Engineer: The target's only tryptophan sits in a helix among leucines, at a site built from helices and the loop between them. The protein is an antitoxin Xre/MbcA/ParS-like toxin-binding domain-containing protein from Deinococcus hopiensis, possibly just one domain of it, and the binder is an antibody Fv.

Target: MRENKDLNPVKLAALLGMSVAELAQAVGSDAAVLQRESATISDLQSKLHPVAMLAHTLTQQLGSPESVRLWLRLPNAELDGLLPITFVLEGHAKDLEPLVRLSAEGVFS

Starting Fv: VH: EVQLLESGGGLVQPGGSLRLSCAASGFTVSDSNLGWVRQAPGKGLEWVSSIDGLINEIYYADSVKGRFTISRDNSKNTLYLQMNSLRAEDTAVYYCAKIELLDSHLAFAYWGQGTLVTVSS VL: DIQMTQSPSSLSASVGDRVTITCRASQYIRNFLNWYQQKPGKAPKLLIYSASSLQSGVPSRFSGSGSGTDFTLTISSLQPEDFATYYCQQAVRLPWTFGQGTKVEIK

Folding the sequences together gives this model.
């Protein structure tokens, strides 16, 4: 991934199987702001960063966008049966990092 | 064509055991999200157990945890539900179902016709 | 656990009537709500997923609406083949839970 490249909210939403409106709500913005070419406002990029890091890590470990979207939408035992995507939708994507890191290490496989 | 066919139901005494089978065709069991849903006579639907096709996590309803075991045999393309320590309240039609991700949401998209389990003394 | 409550438990209607069934979740479930139809002696059949998306092969007279905790299934012009029991189901957290069902009888 290029260093210093601003995150593209529309592409990020598509990768995660989210609408732009859903991603906007998740980061405390609105869909119109995310769709503008000027969506490089530093505050918006900072809010997108945890979501983008999660998406990158999941892609590296699962290998495909389809698997990333499925993982986010399957019940998860470490979340008491809740879908991981709800953490993303509520602005808590960073809280999923421990689950993804543990899975990558293969400690219990 | 996706098809699911349950078998193995019957009459059993309380405390007894049964194994239900769900023969699948038109898709691979090992790569699929699958589950069991039951319906007591004249009652609604109750989720029993499921297994995912991505990371192979297995889940049970509290009412059956420790007594029922979901498993699959990939060589036979078949899902199983081993039911031990059966109780009268386990009496139901048991459905095998394929769970699909439809437009970003999970749903029980395909169902078998069900197999009746009756637990009675 | 998330409880799903349907209303009414049963109803009778004539062919051509507009039928409305409601479903309420005990907790916020966004649009993670599915509707199923079950005819006597048959397995359930998926009608609507994601609160409002129509499953392939389902007639356009069926529609779903709602978000959060309150959801509605509507049949715009009831047909004889719509005689069935309808179930809502939340899909946000295990255990997956269903409403108690709404039986639709045709007069």
């Amino acid at each position: 991934m290029r260093e210093n490249k601003d995150l593209n909210p529309v592409k990020l939403a598509a990768l995660l199987g989210m609408s732009v409106a859903e991603l906007a709500q998740a980061v405390g913005s609105d869909a119109a702001v995310l769709q503008r070419e000027s969506a490089t406002i530093s505050d918006l990029q900072s809010k997108l960063h945890p979501v983008a890091m999660l998406a990158h890590t999941l892609t590296q470990q699962l290998g495909s966008p389809e698997s990333v979207r499925l993982w986010l939408r399957l019940p998860n035992a470490e979340l008491d049966g809740l879908l991981p995507i709800t953490f993303v939708l509520e602005g808590h994507a960073k809280d999923l990092e421990p689950l993804v890191r543990l899975s990558a290490e293969g400690v219990f496989s | 064509e996706v098809q699911l066919l349950e078998s193995g139901g019957g009459l059993v005494q309380p405390g007894g055991s049964l194994r239900l089978s769900c023969a699948a065709s038109g898709f691979t069991v090992s790569d699929s999200n699958l589950g069991w849903v039951r319906q007591a006579p004249g009652k609604g639907l109750e989720w029993v157990s499921s297994i995912d096709g991505l990371i192979n996590e297995i889940y049970y309803a509290d009412s059956v945890k420790g007594r029922f075991t979901i498993s699959r045999d990939n060589s036979k393309n078949t899902l199983y539900l081993q039911m031990n320590s059966l109780r009268a309240e386990d009496t139901a039609v048991y459905y095998c179902a394929k769970i699909e991700l439809l437009d970003s949401h999970l749903a029980f998209a395909y169902w078998g016709q069900g197999t009746l389990v009756t637990v009675s003394s | 656990d998330i409880q799903m409550t349907q209303s009414p438990s049963s109803l009778s209607a004539s062919v051509g009537d507009r039928v409305t069934i409601t479903c309420r979740a005990s907790q916020y479930i966004r649009n993670f709500l599915n509707w199923y139809q079950q005819k006597p002696g048959k397995a359930p059949k998926l009608l609507i997923y994601s609160a409002s998306s129509l499953q392939s092969g389902v007639p356009s007279r069926f529609s779903g609406s709602g978000s959060g905790t309150d959801f509605t299934l509507t049949i715009s012009s009831l047909q004889p083949e719509d005689f069935a029991t309808y179930y809502c189901q939340q899909a946000v957290r295990l255990p997956w839970t269903f409403g108690q069902g709404t039986k639709v009888e045709i007069k």

How are the designs judged?

Analyst: Structures and binding outcomes alike are computed, not measured. Each trial is made on the best design so far and compared with it. Numbering runs sequentially along each chain, and binder residues are marked VH or VL.

Engineer: What happens with VH L101N and VL F32K together?

Analyst: They are predicted to be severely damaging. VH Leu101, in CDR-H3, rests against the target's Leu70 and Arg73, while VL Phe32, in CDR-L1, covers its Leu83, Ile85 and Leu89. The variant has no reliable placement on the target. Putting polar groups on both hydrophobic patches is a likely cause, but the two effects can't be separated.

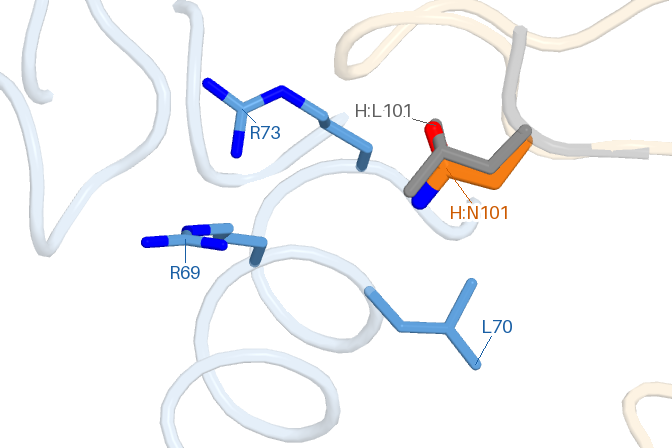
VH L101N laid onto the earlier pose, with the old side chain gray, the new one orange, and target Arg69, Leu70 and Arg73 blue. Throughout, dashed lines are the polar contacts of just the one model drawn; only those that persist from model to model count as bonds in the text.

Engineer: And VH D52N with VL F32V?

Analyst: That pair is predicted to impair binding greatly. In CDR-H2, VH Asn52 touches target Leu74 as the aspartate does. VL Val32, however, keeps no steady hold on the patch that phenylalanine covers, although VL Arg30 gains a hydrogen bond to target Thr86. Valine may be too short, but VH 52 also loses its charge.

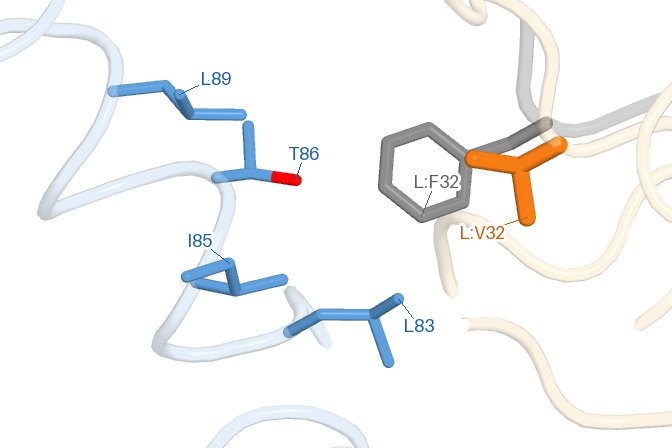
VL F32V beside target Leu83, Ile85, Thr86 and Leu89.

Engineer: What does VH L106D do alone?

Analyst: It is predicted to be highly damaging. This CDR-H3 leucine lies against target Leu74, and with aspartate the Fv finds no dependable pose. Burying a carboxylate against a hydrocarbon side chain probably costs too much, since it sheds water and gains no polar partner.

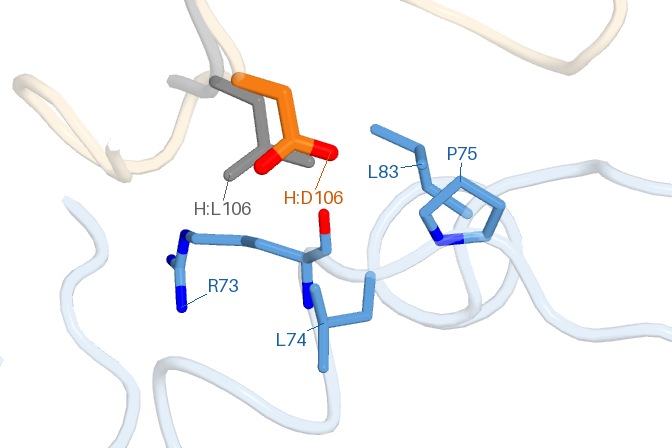
VH L106D laid onto the earlier pose, near target Arg73, Leu74, Pro75 and Leu83.

Engineer: How about VH D52F?

Analyst: It is predicted to be tolerated, with no clear gain. The ring keeps the contact with target Leu74 and reaches Pro75. VH Ile55 also meets Leu74, and VH Ser104 and VL Arg93 gain hydrogen bonds. But VH Leu54 loses target Trp71 and Leu74, and VH Leu101 loses Leu70. Gains and losses seem to cancel, so the starting design stays.

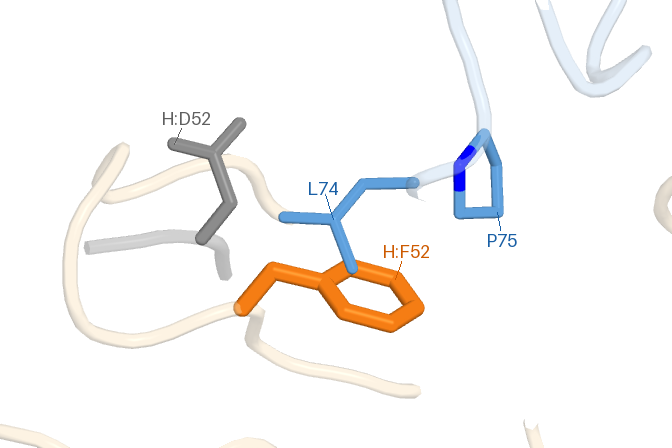
VH D52F with target Leu74 and Pro75.

Engineer: What about VH L101G plus VL R93Y?

Analyst: Together they are predicted to impair binding severely, and no credible pose emerges. Glycine removes the VH side chain that meets target Leu70 and Arg73. Tyrosine removes the charge with which VL Arg93, in CDR-L3, forms a salt bridge to target Asp80 while lying along Gly81 and Leu82. Either loss could matter.

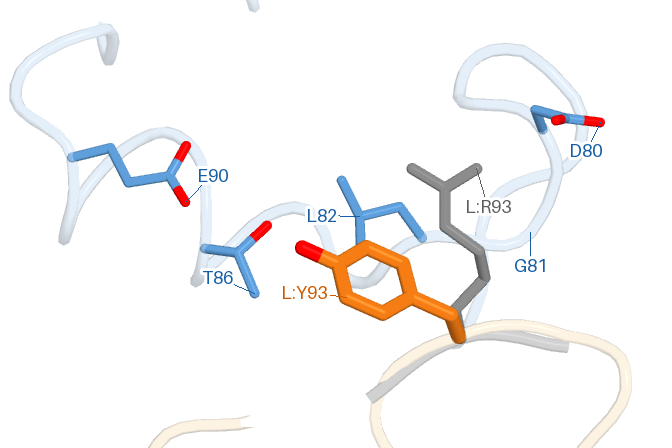
VL R93Y laid onto the earlier pose, near target Asp80, Gly81, Leu82, Thr86 and Glu90.

Engineer: How does VH L54I fare?

Analyst: It is predicted to be damaging. VH Leu54, in CDR-H2, nestles against target Ser67, Leu70, Trp71 and Leu74, whereas isoleucine keeps only the leucines. The two side chains are the same size, so branching nearer the backbone probably spoils the fit.

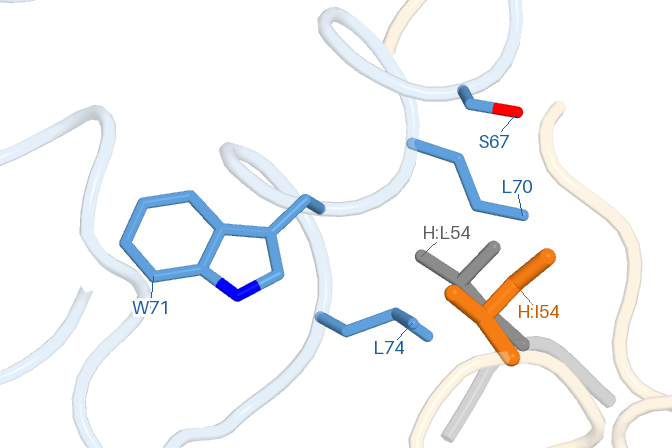
VH L54I among target Ser67, Leu70, Trp71 and Leu74.

Engineer: And VH L54F?

Analyst: This one is predicted to be tolerated, leaving things about level. Phenylalanine reaches everything leucine does, including target Trp71, which suggests that reach matters here. VH Ile55 picks up target Leu74 and VL Leu94 packs against Gly81, but backbone-mediated hydrogen bonds from VH Tyr59 to Ala77 and VH Ser104 to Arg73 disappear. Leucine stays.

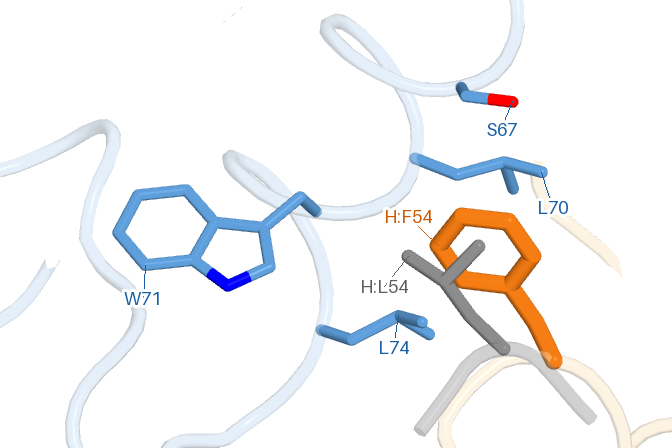
VH L54F among target Ser67, Leu70, Trp71 and Leu74.

Engineer: What comes of VL R30Y?

Analyst: It is predicted to improve binding. The CDR-L1 arginine touches only target Leu89. Tyrosine lies across Thr86, Leu89 and Glu90 and hydrogen bonds to Glu90, though VL Phe32 gives up Leu89. A ring tipped with a hydroxyl appears to suit this partly greasy, partly acidic helix face. This becomes the best design so far.

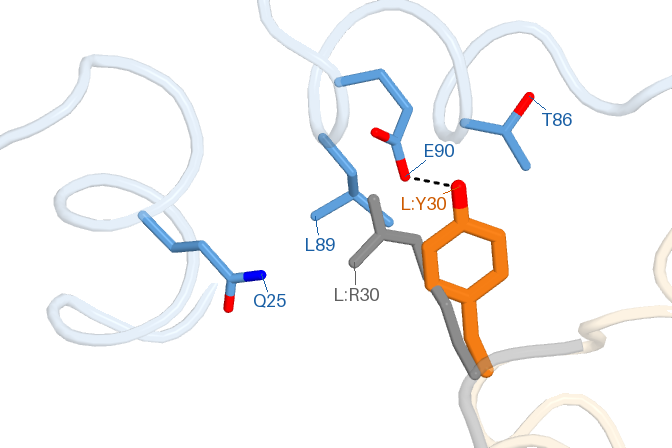
VL R30Y with target Gln25, Thr86, Leu89 and Glu90.

Engineer: On that design, what do VH L101N and VL F32M do?

Analyst: They are predicted to be very damaging. VH Leu101 here contacts target Arg69, Leu70 and Arg73, and VL Phe32 contacts Leu83 and Ile85. The variant can't be placed with confidence. Methionine keeps VL 32 hydrophobic, which casts suspicion on the asparagine, but losing the ring may matter too.

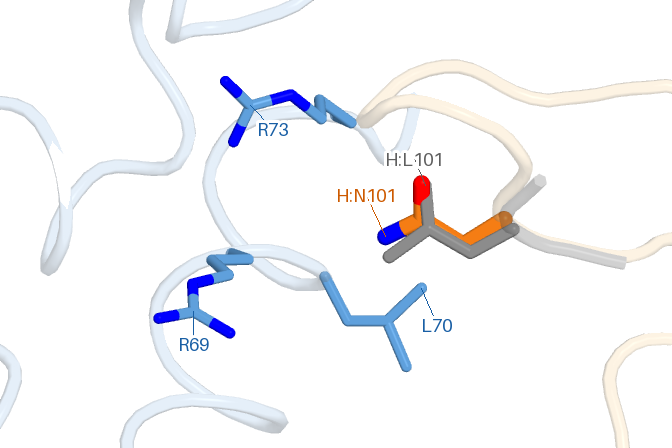
VH L101N laid onto the earlier pose, by target Arg69, Leu70 and Arg73.

Engineer: What about VL R93G?

Analyst: Glycine there is predicted to impair binding. The salt bridge to target Asp80 goes, and the residue merely grazes Gly81, Leu82 and Leu83. VL Val92 also loses its backbone hydrogen bond with target Leu83, and VH Ser104 its bond to Gly17, though VH Tyr59 gains packing on Pro75. Extra flexibility may loosen CDR-L3.

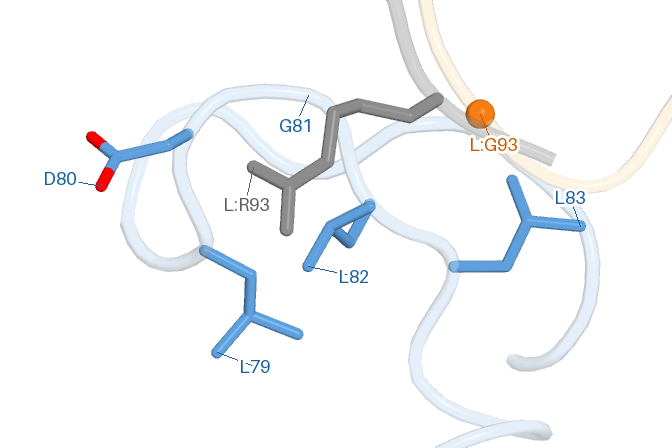
VL R93G along target Leu79, Asp80, Gly81, Leu82 and Leu83.

Engineer: And VH Y59R with VL F32V?

Analyst: The combination is predicted to impair binding sharply. VH Arg59, in CDR-H2, still touches target Ala77 but lacks the tyrosine's hydrogen bond to the Pro75 backbone. VL Val32 loses target Ile85 and only brushes Leu83, and the pose shifts. Valine again seems too small, though again it isn't the only substitution.

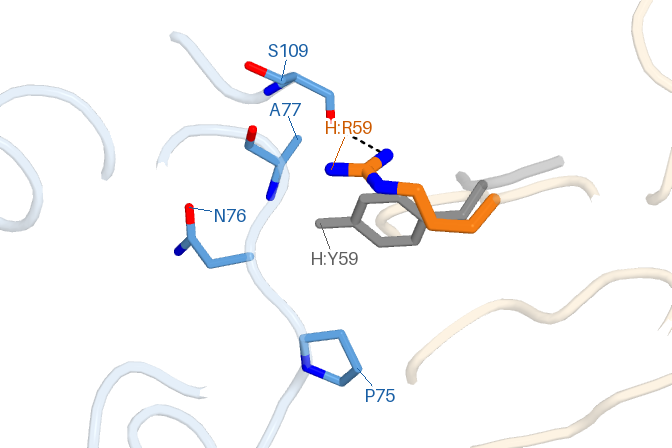
VH Y59R near target Pro75, Asn76, Ala77 and Ser109.

Engineer: How do VH E57D and VL Y30I turn out?

Analyst: They are predicted to be damaging. Neither acid at VH 57, in CDR-H2, contacts the target steadily. VL Ile30 keeps target Thr86 but loses Leu89 and Glu90, including the hydrogen bond. That makes the missing tyrosine the likelier cause, although an indirect effect of VH 57 remains possible.

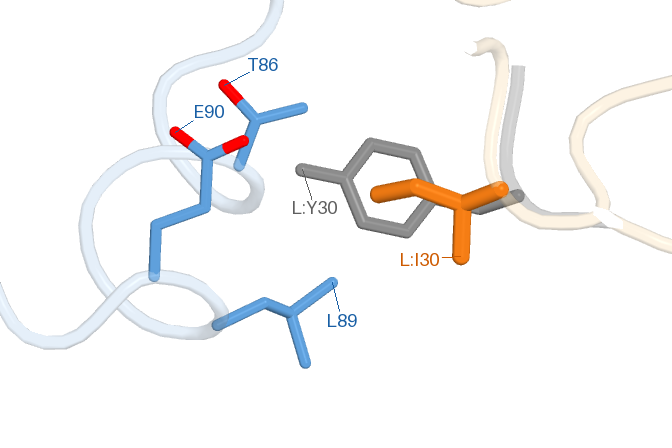
VL Y30I beside target Thr86, Leu89 and Glu90.

Engineer: What does VL R93M give?

Analyst: It is predicted to impair binding. Methionine still leans on target Leu82, but loses Gly81 and can't form the salt bridge with Asp80. Taken with the glycine result, this suggests that arginine offers more than length, and that its charge suits this loop.

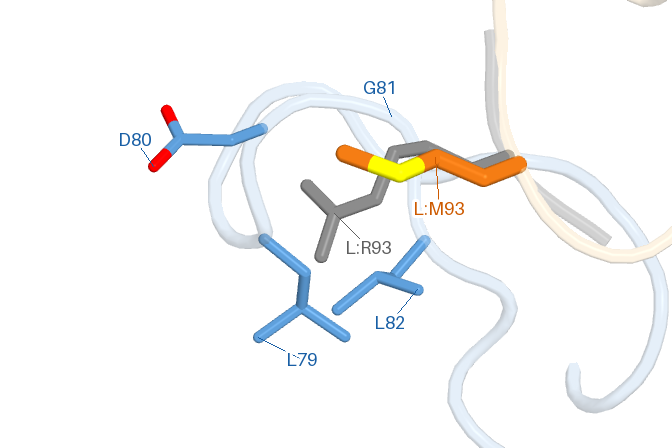
VL R93M by target Leu79, Asp80, Gly81 and Leu82.

Engineer: What about VH S104N with VL A91S?

Analyst: The pair is predicted to be advantageous. In CDR-H3, VH Asn104 retains the packing and backbone hydrogen bond with target Arg73, and packs against Gly17 where serine makes a hydrogen bond. VL 91, in CDR-L3, only skims target Leu83 either way. VH Ile55 gains target Val107. These modest changes don't clearly explain the gain, and neither substitution can take sole credit. Both carry forward in the best design so far.

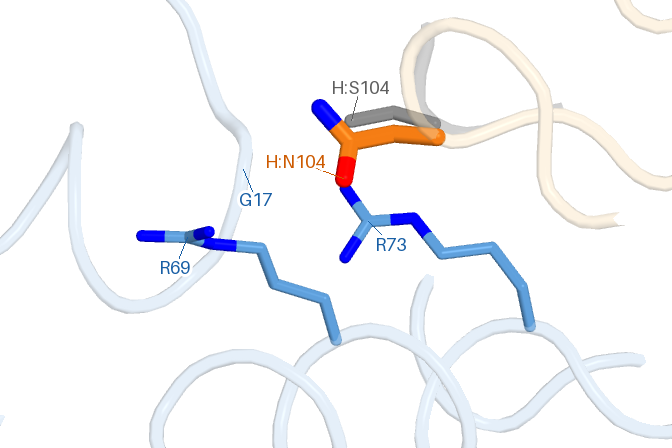
VH S104N with target Gly17, Arg69 and Arg73.

Engineer: And VH D52I with VL L94T?

Analyst: These are predicted to be damaging. VH Ile52 still touches target Leu74, and VL Thr94, in CDR-L3, preserves the Pro75 packing and the backbone hydrogen bond with Gly81. Elsewhere, VH Leu54 loses target Trp71 and VH Leu101 loses Arg69, while VH Ile55, VH Tyr59 and VL Tyr30 gain packing. The contacts offer no clear cause.

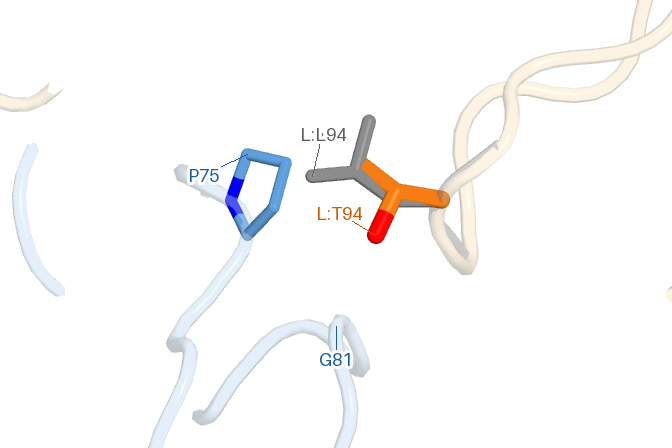
VL L94T beside target Pro75 and Gly81.

Engineer: What happens with VH L101N and VL L94P?

Analyst: They are predicted to impair binding heavily, leaving no trustworthy pose. Asparagine again replaces the VH leucine that meets target Arg69, Leu70 and Arg73. Proline has no backbone NH and restricts the loop, so it may disrupt the bond between VL 94 and target Gly81. Either could be responsible.

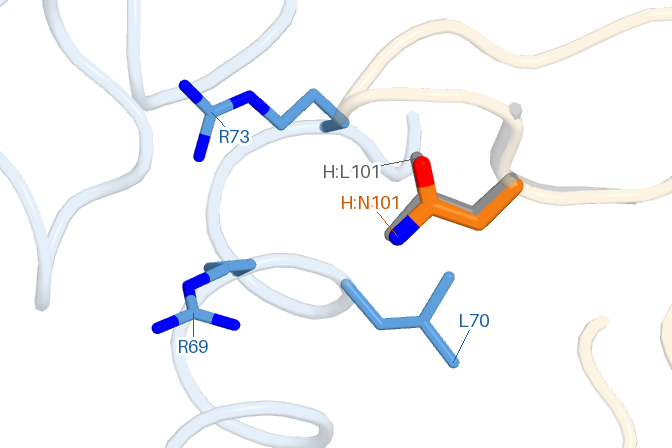
VH L101N laid onto the earlier pose, facing target Arg69, Leu70 and Arg73.

Engineer: Which design comes out best overall?

Analyst: The one carrying VH S104N and VL R30Y/A91S. It is predicted to bind far better than the start, with a confidently modelled interface.

Final Fv: VH: EVQLLESGGGLVQPGGSLRLSCAASGFTVSDSNLGWVRQAPGKGLEWVSSIDGLINEIYYADSVKGRFTISRDNSKNTLYLQMNSLRAEDTAVYYCAKIELLDNHLAFAYWGQGTLVTVSS VL: DIQMTQSPSSLSASVGDRVTITCRASQYIYNFLNWYQQKPGKAPKLLIYSASSLQSGVPSRFSGSGSGTDFTLTISSLQPEDFATYYCQQSVRLPWTFGQGTKVEIK

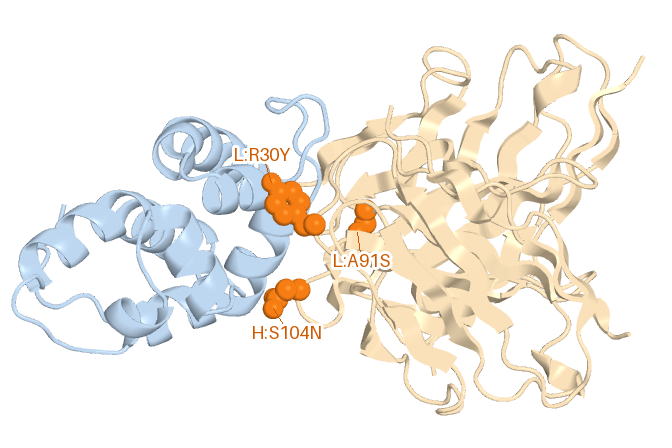
The whole final complex, with the target pale blue, the binder pale orange and the side chains that differ from the start as orange spheres.

Engineer: So what does this target want from a binder?

Analyst: The predictions favor hydrophobic side chains around its Leu70, Trp71 and Leu74: leucine or phenylalanine at VH 54, and leucine at VH 106. Leucine at VH 101 and phenylalanine at VL 32 also look important, though neither is ever changed alone.

The target's loop takes backbone hydrogen bonds from VH Tyr59, VL Val92 and VL Leu94. Arginine is favored at VL 93, although its salt bridge to target Asp80 is absent from the final model. Tyrosine at VL 30 suits the helix bearing Leu89 and Glu90, and VH Asn104 with VL Ser91 is favored as a pair.

The predictions argue against aspartate at VH 106, isoleucine at VH 54, and glycine or methionine at VL 93. More tentatively, they warn against small or polar replacements at VH 101 and VL 32.